User: What are the sequences?

Advisor: The target, molybdenum cofactor guanylyltransferase from Neorhodopirellula lusitana: MSIRKAFFLVETISMANRSSCPLLGVVLAGGRSSRMGRCKALLTHTDGTTFLHQAIEQVRPLSEVVACAIAQDQQDVAQIIPADVTTLRDQCDQRGPAEGLLRALEFAASHACVGAFVIPVDVPALGTSELQLVQQSFECFPNDVSCAVSDNSPDRLEPLIAIYPTGLLPSIAALAKSDNRSLYRFIKKHSHHRVPLPPHTLKNVNHPDDWNEPSPHDSKS

The starting minibinder: HHHHHSIASFIEFLLAMLIILSYILREYRRHGGNAAYGRRLLRQAMKLYEEEEKKEESEDSEEEKRLKRRVAEEMFRGMDIFLRNNQ

Predicted complex (target, then binder):
């Protein structure tokens, strides 16, 4: 191995990784039951696609690996998770989304991912094109949280539509053990970048009667 | 004539190895000390190193080639141990 060849080797590695930030895509499907006796992950678009499957497919193009975070006892959601998507279960139920994020960052660290791209199931209008804006911010600042905000409310963070760097694993582990497990306050205390998204893409849907649209996939050939 | 060339060749080899490992360490730090990302880069470097060694026609003796290979393997192993211990 010569010095010239060492520089060519380094250049080759640099070019192979230049346009890539390997991310774990994480769908947060754990949480409160719907008023219809089912969790929000099982709600459907008019084309029959579940909110869970739509969320998985929206984050998949931006992810090296995809996982779904659920509570220990959510067997109804676990049964419909695709075989190529990893199921991450909470160790302590009812501790909020910080527990799911901790499981995700542990998995990301063991799978050579530099961050966890978190999305919820109850935002069915959120598409890959909006998620790409968050990814672009993270590519510019890979040590910082990139967090969605609404264009019309830029001071209000969306902590469940964000990329958390894997380097924050120790800090998230401490948060998950604490009495105050607010991801909102966590992001505000750490270096972060706010990514404006169209307000309609951030609409939460909690009831099937409130959602009468097809999946936002552009897949209609 | 050939023992002086062997020393200079070995010094150049060591500098080349330090260039590779310094790059991996820099990128590891740039990504917040992410051990898994650092180990991904290390695996890529090891693969490319082996491919280059197969193509190389060298004036090194078989003993010098074996020594360089062993030293490279130990340097790569040392980096892997460092990255695993900082997970």
């Amino acid at each position: 191995m010569s010095i010239r060849k060492a520089f060519f080797l380094v250049e080759t590695i640099s070019m192979a990784n230049r346009s890539s930030c390997p991310l774990l895509g994480v769908v947060l499907a754990g949480g409160r039951s719907s008023r219809m006796g089912r969790c929000k992950a099982l709600l459907t678009h008019t084309d029959g696609t579940t909110f869970l499957h739509q969320a998985i497919e929206q984050v998949r193009p931006l992810s090296e690996v995809v996982a779904c975070a659920i509570a220990q006892d959510q067997q109804d959601v676990a049964q419909i998770i695709p075989a190529d998507v990893t199921t991450l279960r909470d160790q302590c139920d009812q501790r909020g989304p910080a527990e799911g994020l901790l499981r995700a960052l542990e998995f990301a660290a063991s799978h050579a991912c530099v961050g966890a791209f978190v999305i919820p199931v109850d935002v069915p209008a959120l598409g890959t094109s909006e998620l790409q804006l968050v990814q672009q911010s993270f590519e510019c600042f890979p040590n910082d949280v990139s967090c969605a905000v609404s264009d019309n409310s830029p001071d209000r963070l969306e902590p469940l539509i964000a990329i958390y760097p894997t380097g924050l694993l120790p800090s998230i582990a401490a948060l998950a053990k604490s009495d105050n497990r607010s991801l909102y306050r966590f992001i505000k205390k750490h270096s972060h970048h706010r990514v404006p998204l169209p307000p309609h893409t951030l609409k939460n849907v909690n009831h099937p009667d409130d959602w009468n649209e097809p999946s936002p996939h552009d897949s209609k050939s | 004539h050939h023992h002086h060339h062997s020393i200079a060749s070995f010094i150049e080899f060591l500098l080349a190895m330090l260039i590779i490992l310094s790059y991996i360490l820099r990128e590891y730090r740039r990504h917040g000390g992410n051990a898994a990302y650092g180990r991904r880069l290390l695996r890529q470097a090891m693969k490319l190193y082996e491919e280059e060694e197969k193509k190389e026609e060298s004036e090194d003796s078989e003993e010098e080639k074996r020594l360089k290979r062993r030293v490279a393997e130990e340097m790569f192993r040392g980096m892997d141990i460092f990255l695993r211990n900082n997970q």

User: Where does it sit?

Advisor: Two binder helices lie along the target's N-terminal stretch, Met1 to Asn17, while their connecting loop reaches target Val114 and Asn143. All structures and outcomes here come from computation rather than experiment.

User: What happens with binder changes p.Ala16Lys, p.Tyr23His and p.Ala36Thr?

Advisor: They rank far lower, and no reliable pose emerges. Ala16 originally meets target Met1 and Ser2, Tyr23 covers target Val10, Ile13 and Ser14, and Ala36 touches target Ala112. Lysine may be too bulky, but no change is isolated.

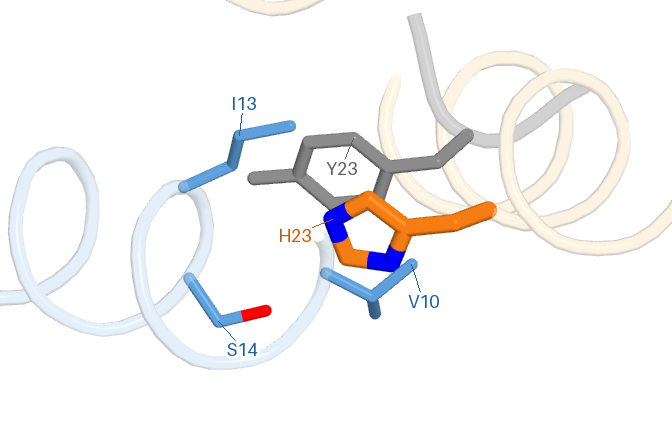
p.Tyr23His beside target Val10, Ile13 and Ser14, with the old side chain gray, the new orange and the target blue. Throughout, dashed lines are the polar contacts of just the one model drawn; a bond that most other predictions lack is treated as absent in the text.

User: And p.Ile20Val, p.Gln44Arg and p.Leu48Ile?

Advisor: This step ranks lower, with its placement uncertain. It may disturb the fit of Ile20 and Leu48 around target Leu9, or Gln44's hydrogen bond to target Asn17.

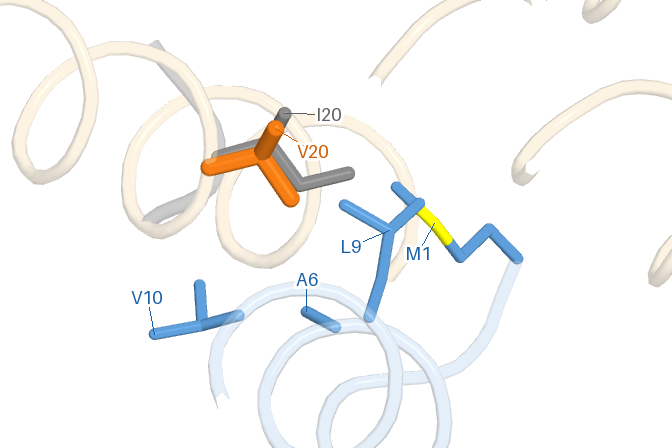
p.Ile20Val near target Ala6, Leu9 and Val10.

User: How about p.Glu12Leu, p.Leu15Ile and p.Ile19Asp?

Advisor: They are predicted to be very harmful, leaving no dependable pose. All three original first-helix residues touch target Ile3. Aspartate puts a charge where Ile19 also meets target Ala6 and Phe7, a plausible cost. The start remains the working design.

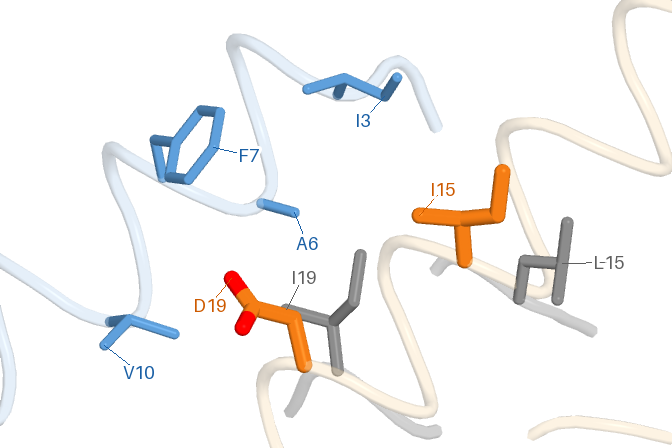
p.Ile19Asp and p.Leu15Ile near target Ile3, Ala6 and Phe7.

User: What of p.Tyr23Trp, p.Glu53Asp and p.Glu56Arg?

Advisor: They are predicted to be harmless, ranking about level, and are not kept. Tryptophan covers the same patch as tyrosine. Positions 53 and 56 lose hydrogen bonds to the target's Met1 backbone, while binder Glu57 gains a possibly compensating salt bridge to target Lys5.

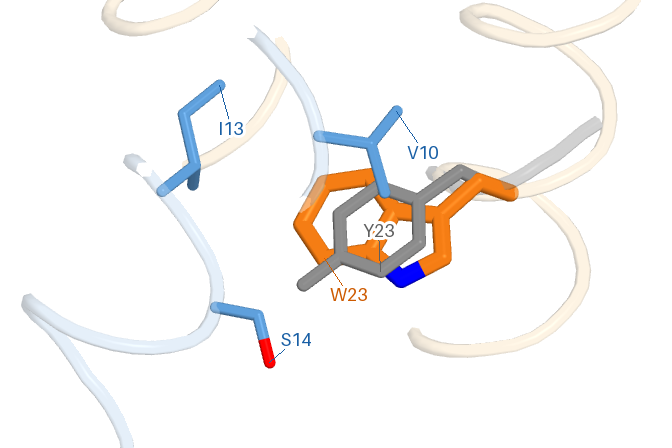
p.Tyr23Trp against target Val10, Ile13 and Ser14.

User: And p.Phe13His, p.Tyr23Trp and p.His31Tyr?

Advisor: These are predicted to boost binding, giving a new working design. His13 hydrogen-bonds to the backbone of target Met1, a residue phenylalanine only grazes. Trp23 keeps its partners, and the loop's larger Tyr31 adds target Pro142 to Val114. Binder Arg30 also gains a bond to the target's Glu139 backbone. Any of these could contribute.

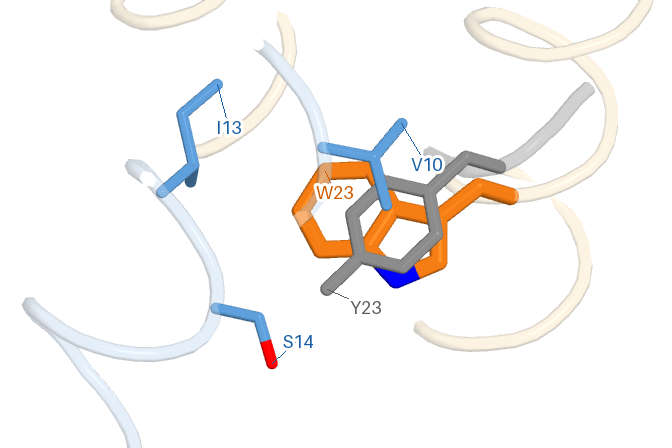
p.Tyr23Trp alongside target Val10, Ile13 and Ser14.

User: What about p.Trp23Tyr, p.Tyr31His and p.Glu53Met?

Advisor: The variant ranks lower. Position 23 keeps its contacts, but His31 loses target Pro142, and Met53 touches target Met1 without glutamate's hydrogen bond. This suggests that His13 cannot sustain the gain in this company.

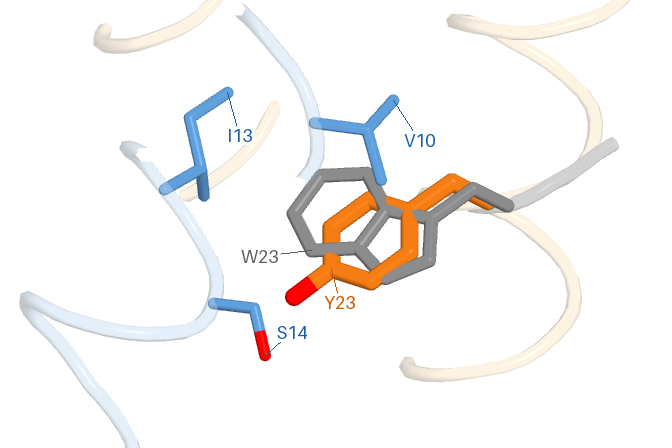
p.Trp23Tyr beside target Val10, Ile13 and Ser14.

User: How do p.Glu12Phe, p.Leu41Ile and p.Leu48Arg fare?

Advisor: They rank higher and join the working design. Phe12 gives up a backbone hydrogen bond but offers target Ile3 a nonpolar ring. Position 41 stays peripheral, and Arg48 keeps target Leu9 while losing Thr12 and Ile13. Binder Ala16 and Arg40 gain contacts, though the overall pattern does not clearly explain the improvement.

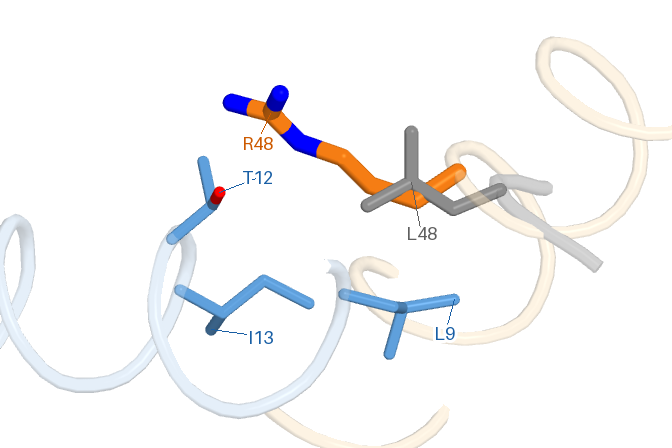
p.Leu48Arg near target Leu9, Thr12 and Ile13.

User: And p.Ile41Val, p.Tyr49Lys and p.Glu52Arg?

Advisor: They are predicted to diminish binding sharply, with no trustworthy pose. Tyr49 had rested on target Met1, and Glu52 lay near target Lys5. Two new positive charges in that area may be repelled.

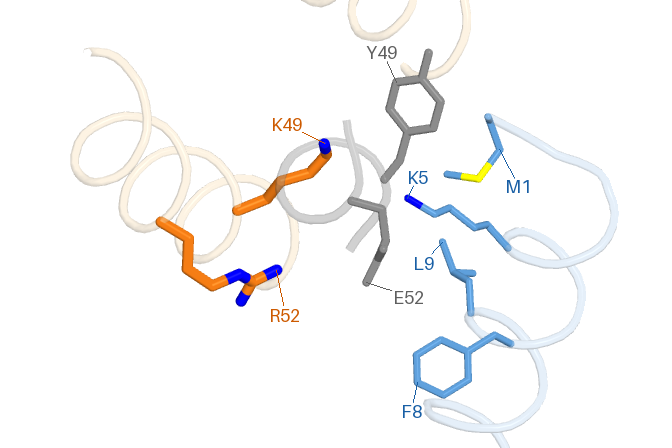
p.Glu52Arg and p.Tyr49Lys near target Met1 and Lys5, with the variant laid onto the earlier design's pose.

User: What about p.Ala16Gly, p.Arg40Gln and p.Glu53Leu?

Advisor: These are predicted to be harmful. Glycine loosens contact with target Met1 and Ile3, and can destabilize a helix. Gln40 loses target Pro22 and the salt bridge to target Glu64, while Leu53 cannot hydrogen-bond to target Met1.

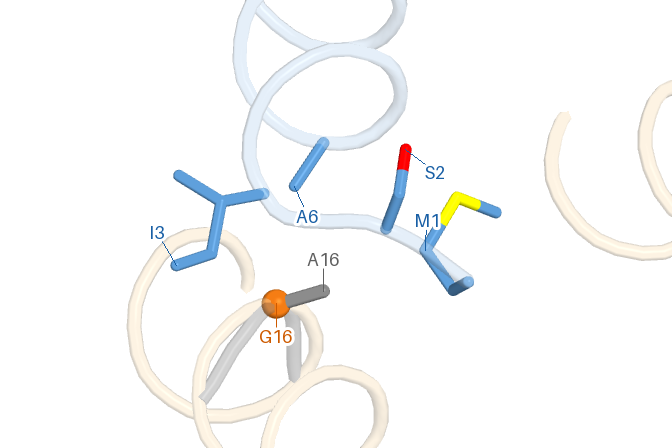
p.Ala16Gly beside target Met1, Ser2, Ile3 and Ala6.

User: And p.Phe12Tyr, p.Ala36Leu and p.Glu52Val?

Advisor: The ranking hardly moves, so the working design stays. Tyr12 still meets target Ile3, Leu36 adds target Ser110, and Val52 settles against target Met1 and Lys5. Extra contacts bring no evident gain here.

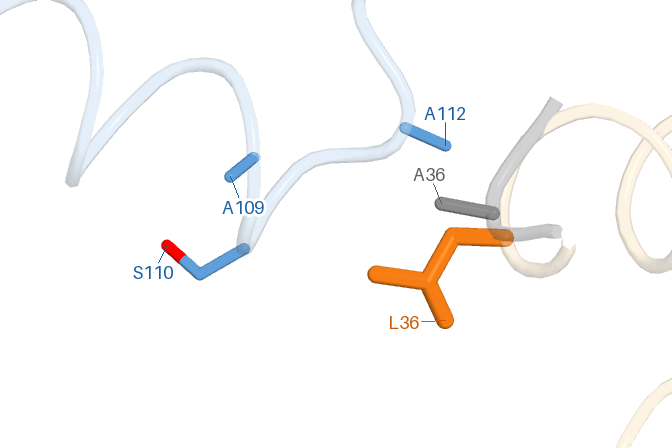
p.Ala36Leu near target Ala109, Ser110 and Ala112.

User: What of p.Phe12Pro, p.Gln44Phe and p.Glu53Gln?

Advisor: This step ranks far lower. Proline largely lets go of target Ile3 and may distort the first helix. Phe44 keeps target Ile13 but cannot hydrogen-bond to target Asn17. Gln53 preserves the bond to target Met1, making it a less obvious cause.

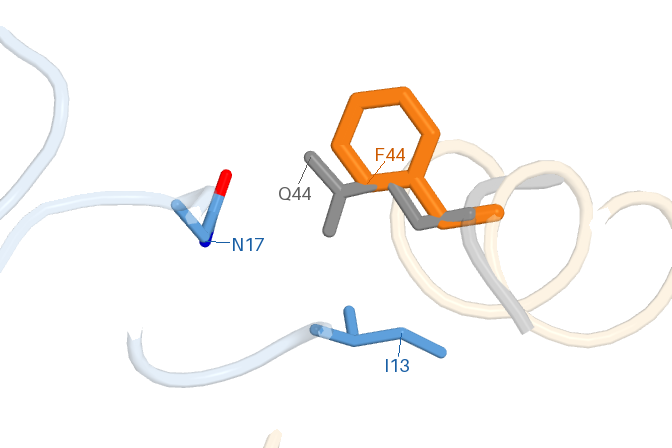
p.Gln44Phe beside target Ile13 and Asn17.

User: How about p.Ala36Leu, p.Glu52Asp and p.Glu53Lys?

Advisor: They are predicted to diminish binding. Leu36 again reaches target Ser110, Asp52 only brushes target Met1, and Lys53 loses its hold there. Since Leu36 also appears in a level-ranking variant, the other two are likelier causes.

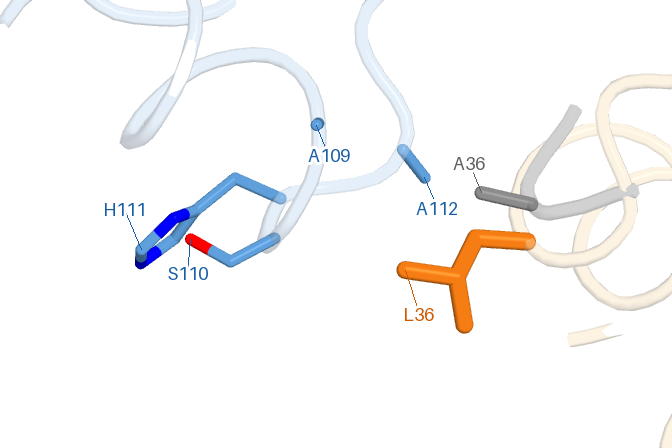
p.Ala36Leu alongside target Ala109, Ser110, His111 and Ala112.

User: And p.Tyr31Phe, p.Tyr49Trp and p.Glu52Tyr?

Advisor: The trio is predicted to be very harmful. Phe31 loses target Cys21, while Trp49 and Tyr52 both lean on target Met1. Those large rings may crowd it, since binder His13 loses its hydrogen bond there and Ala16 and Ile19 also shed contacts.

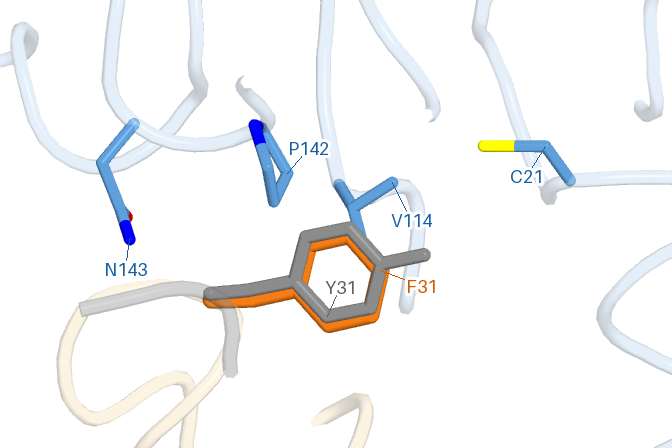
p.Tyr31Phe near target Cys21, Val114 and Pro142.

User: What about p.Tyr31His, p.Ala36Arg and p.Ile41Leu?

Advisor: They rank far lower, without a credible pose to explain why. Histidine may cover target Cys21, Val114 and Pro142 less well than tyrosine, but the changes cannot be separated.

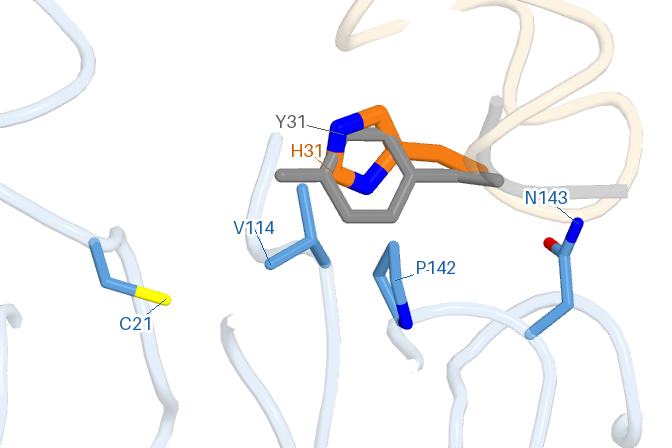
p.Tyr31His beside target Cys21, Val114 and Pro142.

User: And p.Ile19Asn, p.Ile20Met and p.Asn34Gln?

Advisor: The variant ranks lower, and its pose shifts. Position 19 trades target Ala6 and Phe7 for Val10, position 20 trades target Ala6 for Ile13, and the loop's Gln34 settles on target Thr166. Contacts with target Met1 and Ile3 are lost too, suggesting that the isoleucines help position the helix.

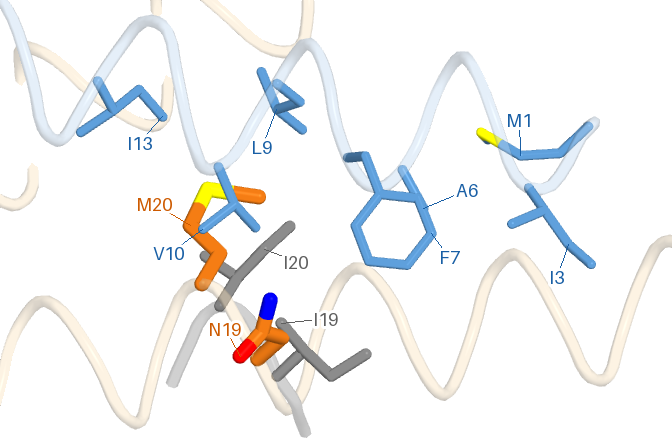
p.Ile20Met and p.Ile19Asn near target Ala6, Phe7, Val10 and Ile13.

User: How about p.Ala36Arg, p.Arg48Leu and p.Glu52Ile?

Advisor: They are predicted to be helpful and are kept. Arg36 adds target Ser110 and a hydrogen bond to the target's Ala109 backbone, so arginine there is not inherently harmful. Leu48 regains target Thr12 and Ile13. Ile52 nestles against target Met1, Lys5, Phe8 and Leu9, a largely nonpolar patch that glutamate scarcely reaches. The credit cannot be divided.

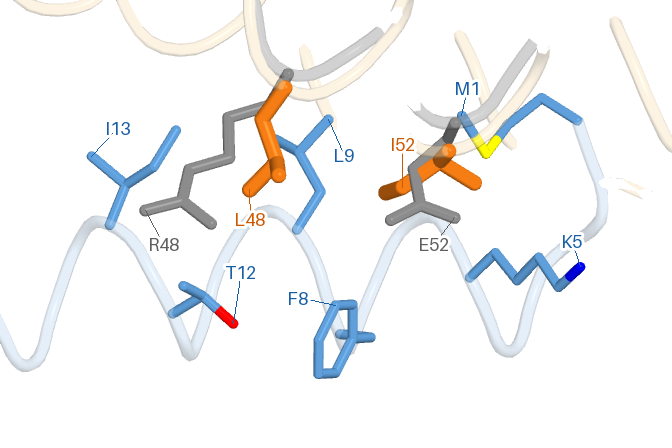
p.Glu52Ile and p.Arg48Leu against target Met1, Lys5, Phe8, Leu9, Thr12 and Ile13.

User: Which design comes out best?

Advisor: That one, which ranks far higher than the start and has a confidently predicted interface: HHHHHSIASFIFHLLAMLIILSWILREYRRYGGNARYGRRILRQAMKLYEEIEKKEESEDSEEEKRLKRRVAEEMFRGMDIFLRNNQ

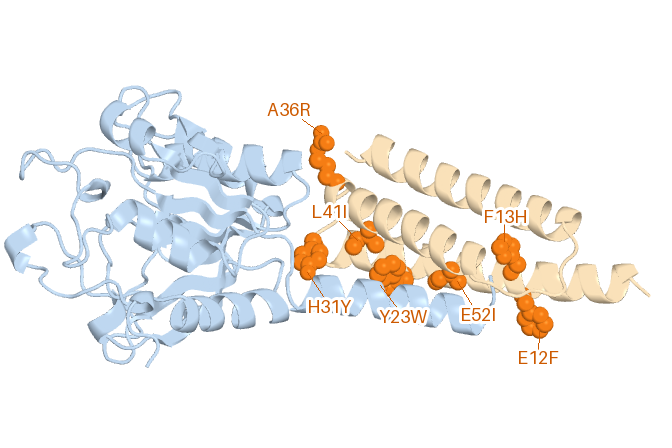
The final complex, target pale blue and binder pale orange, with side chains that differ from the start as orange spheres.

User: What does this target want from a binder?

Advisor: The predictions favor nonpolar cover along its N-terminal helix, from binder Phe12, Leu15, a small Ala16, Ile19, Ile20, Trp23, Leu48 and Ile52. In the loop, they favor Tyr31 against target Val114 and Pro142. Polar partners complete the fit: His13 and Glu53 for the target's Met1 backbone, Gln44 for its Asn17, Arg40 for its Glu64 and Arg36 for its Ala109 backbone.

Because changes come in groups, the cautions are inferences. The predictions disfavor polar residues at binder position 19, proline or glycine at first-helix contacts, and paired positive charges or enlarged rings at 49 and 52.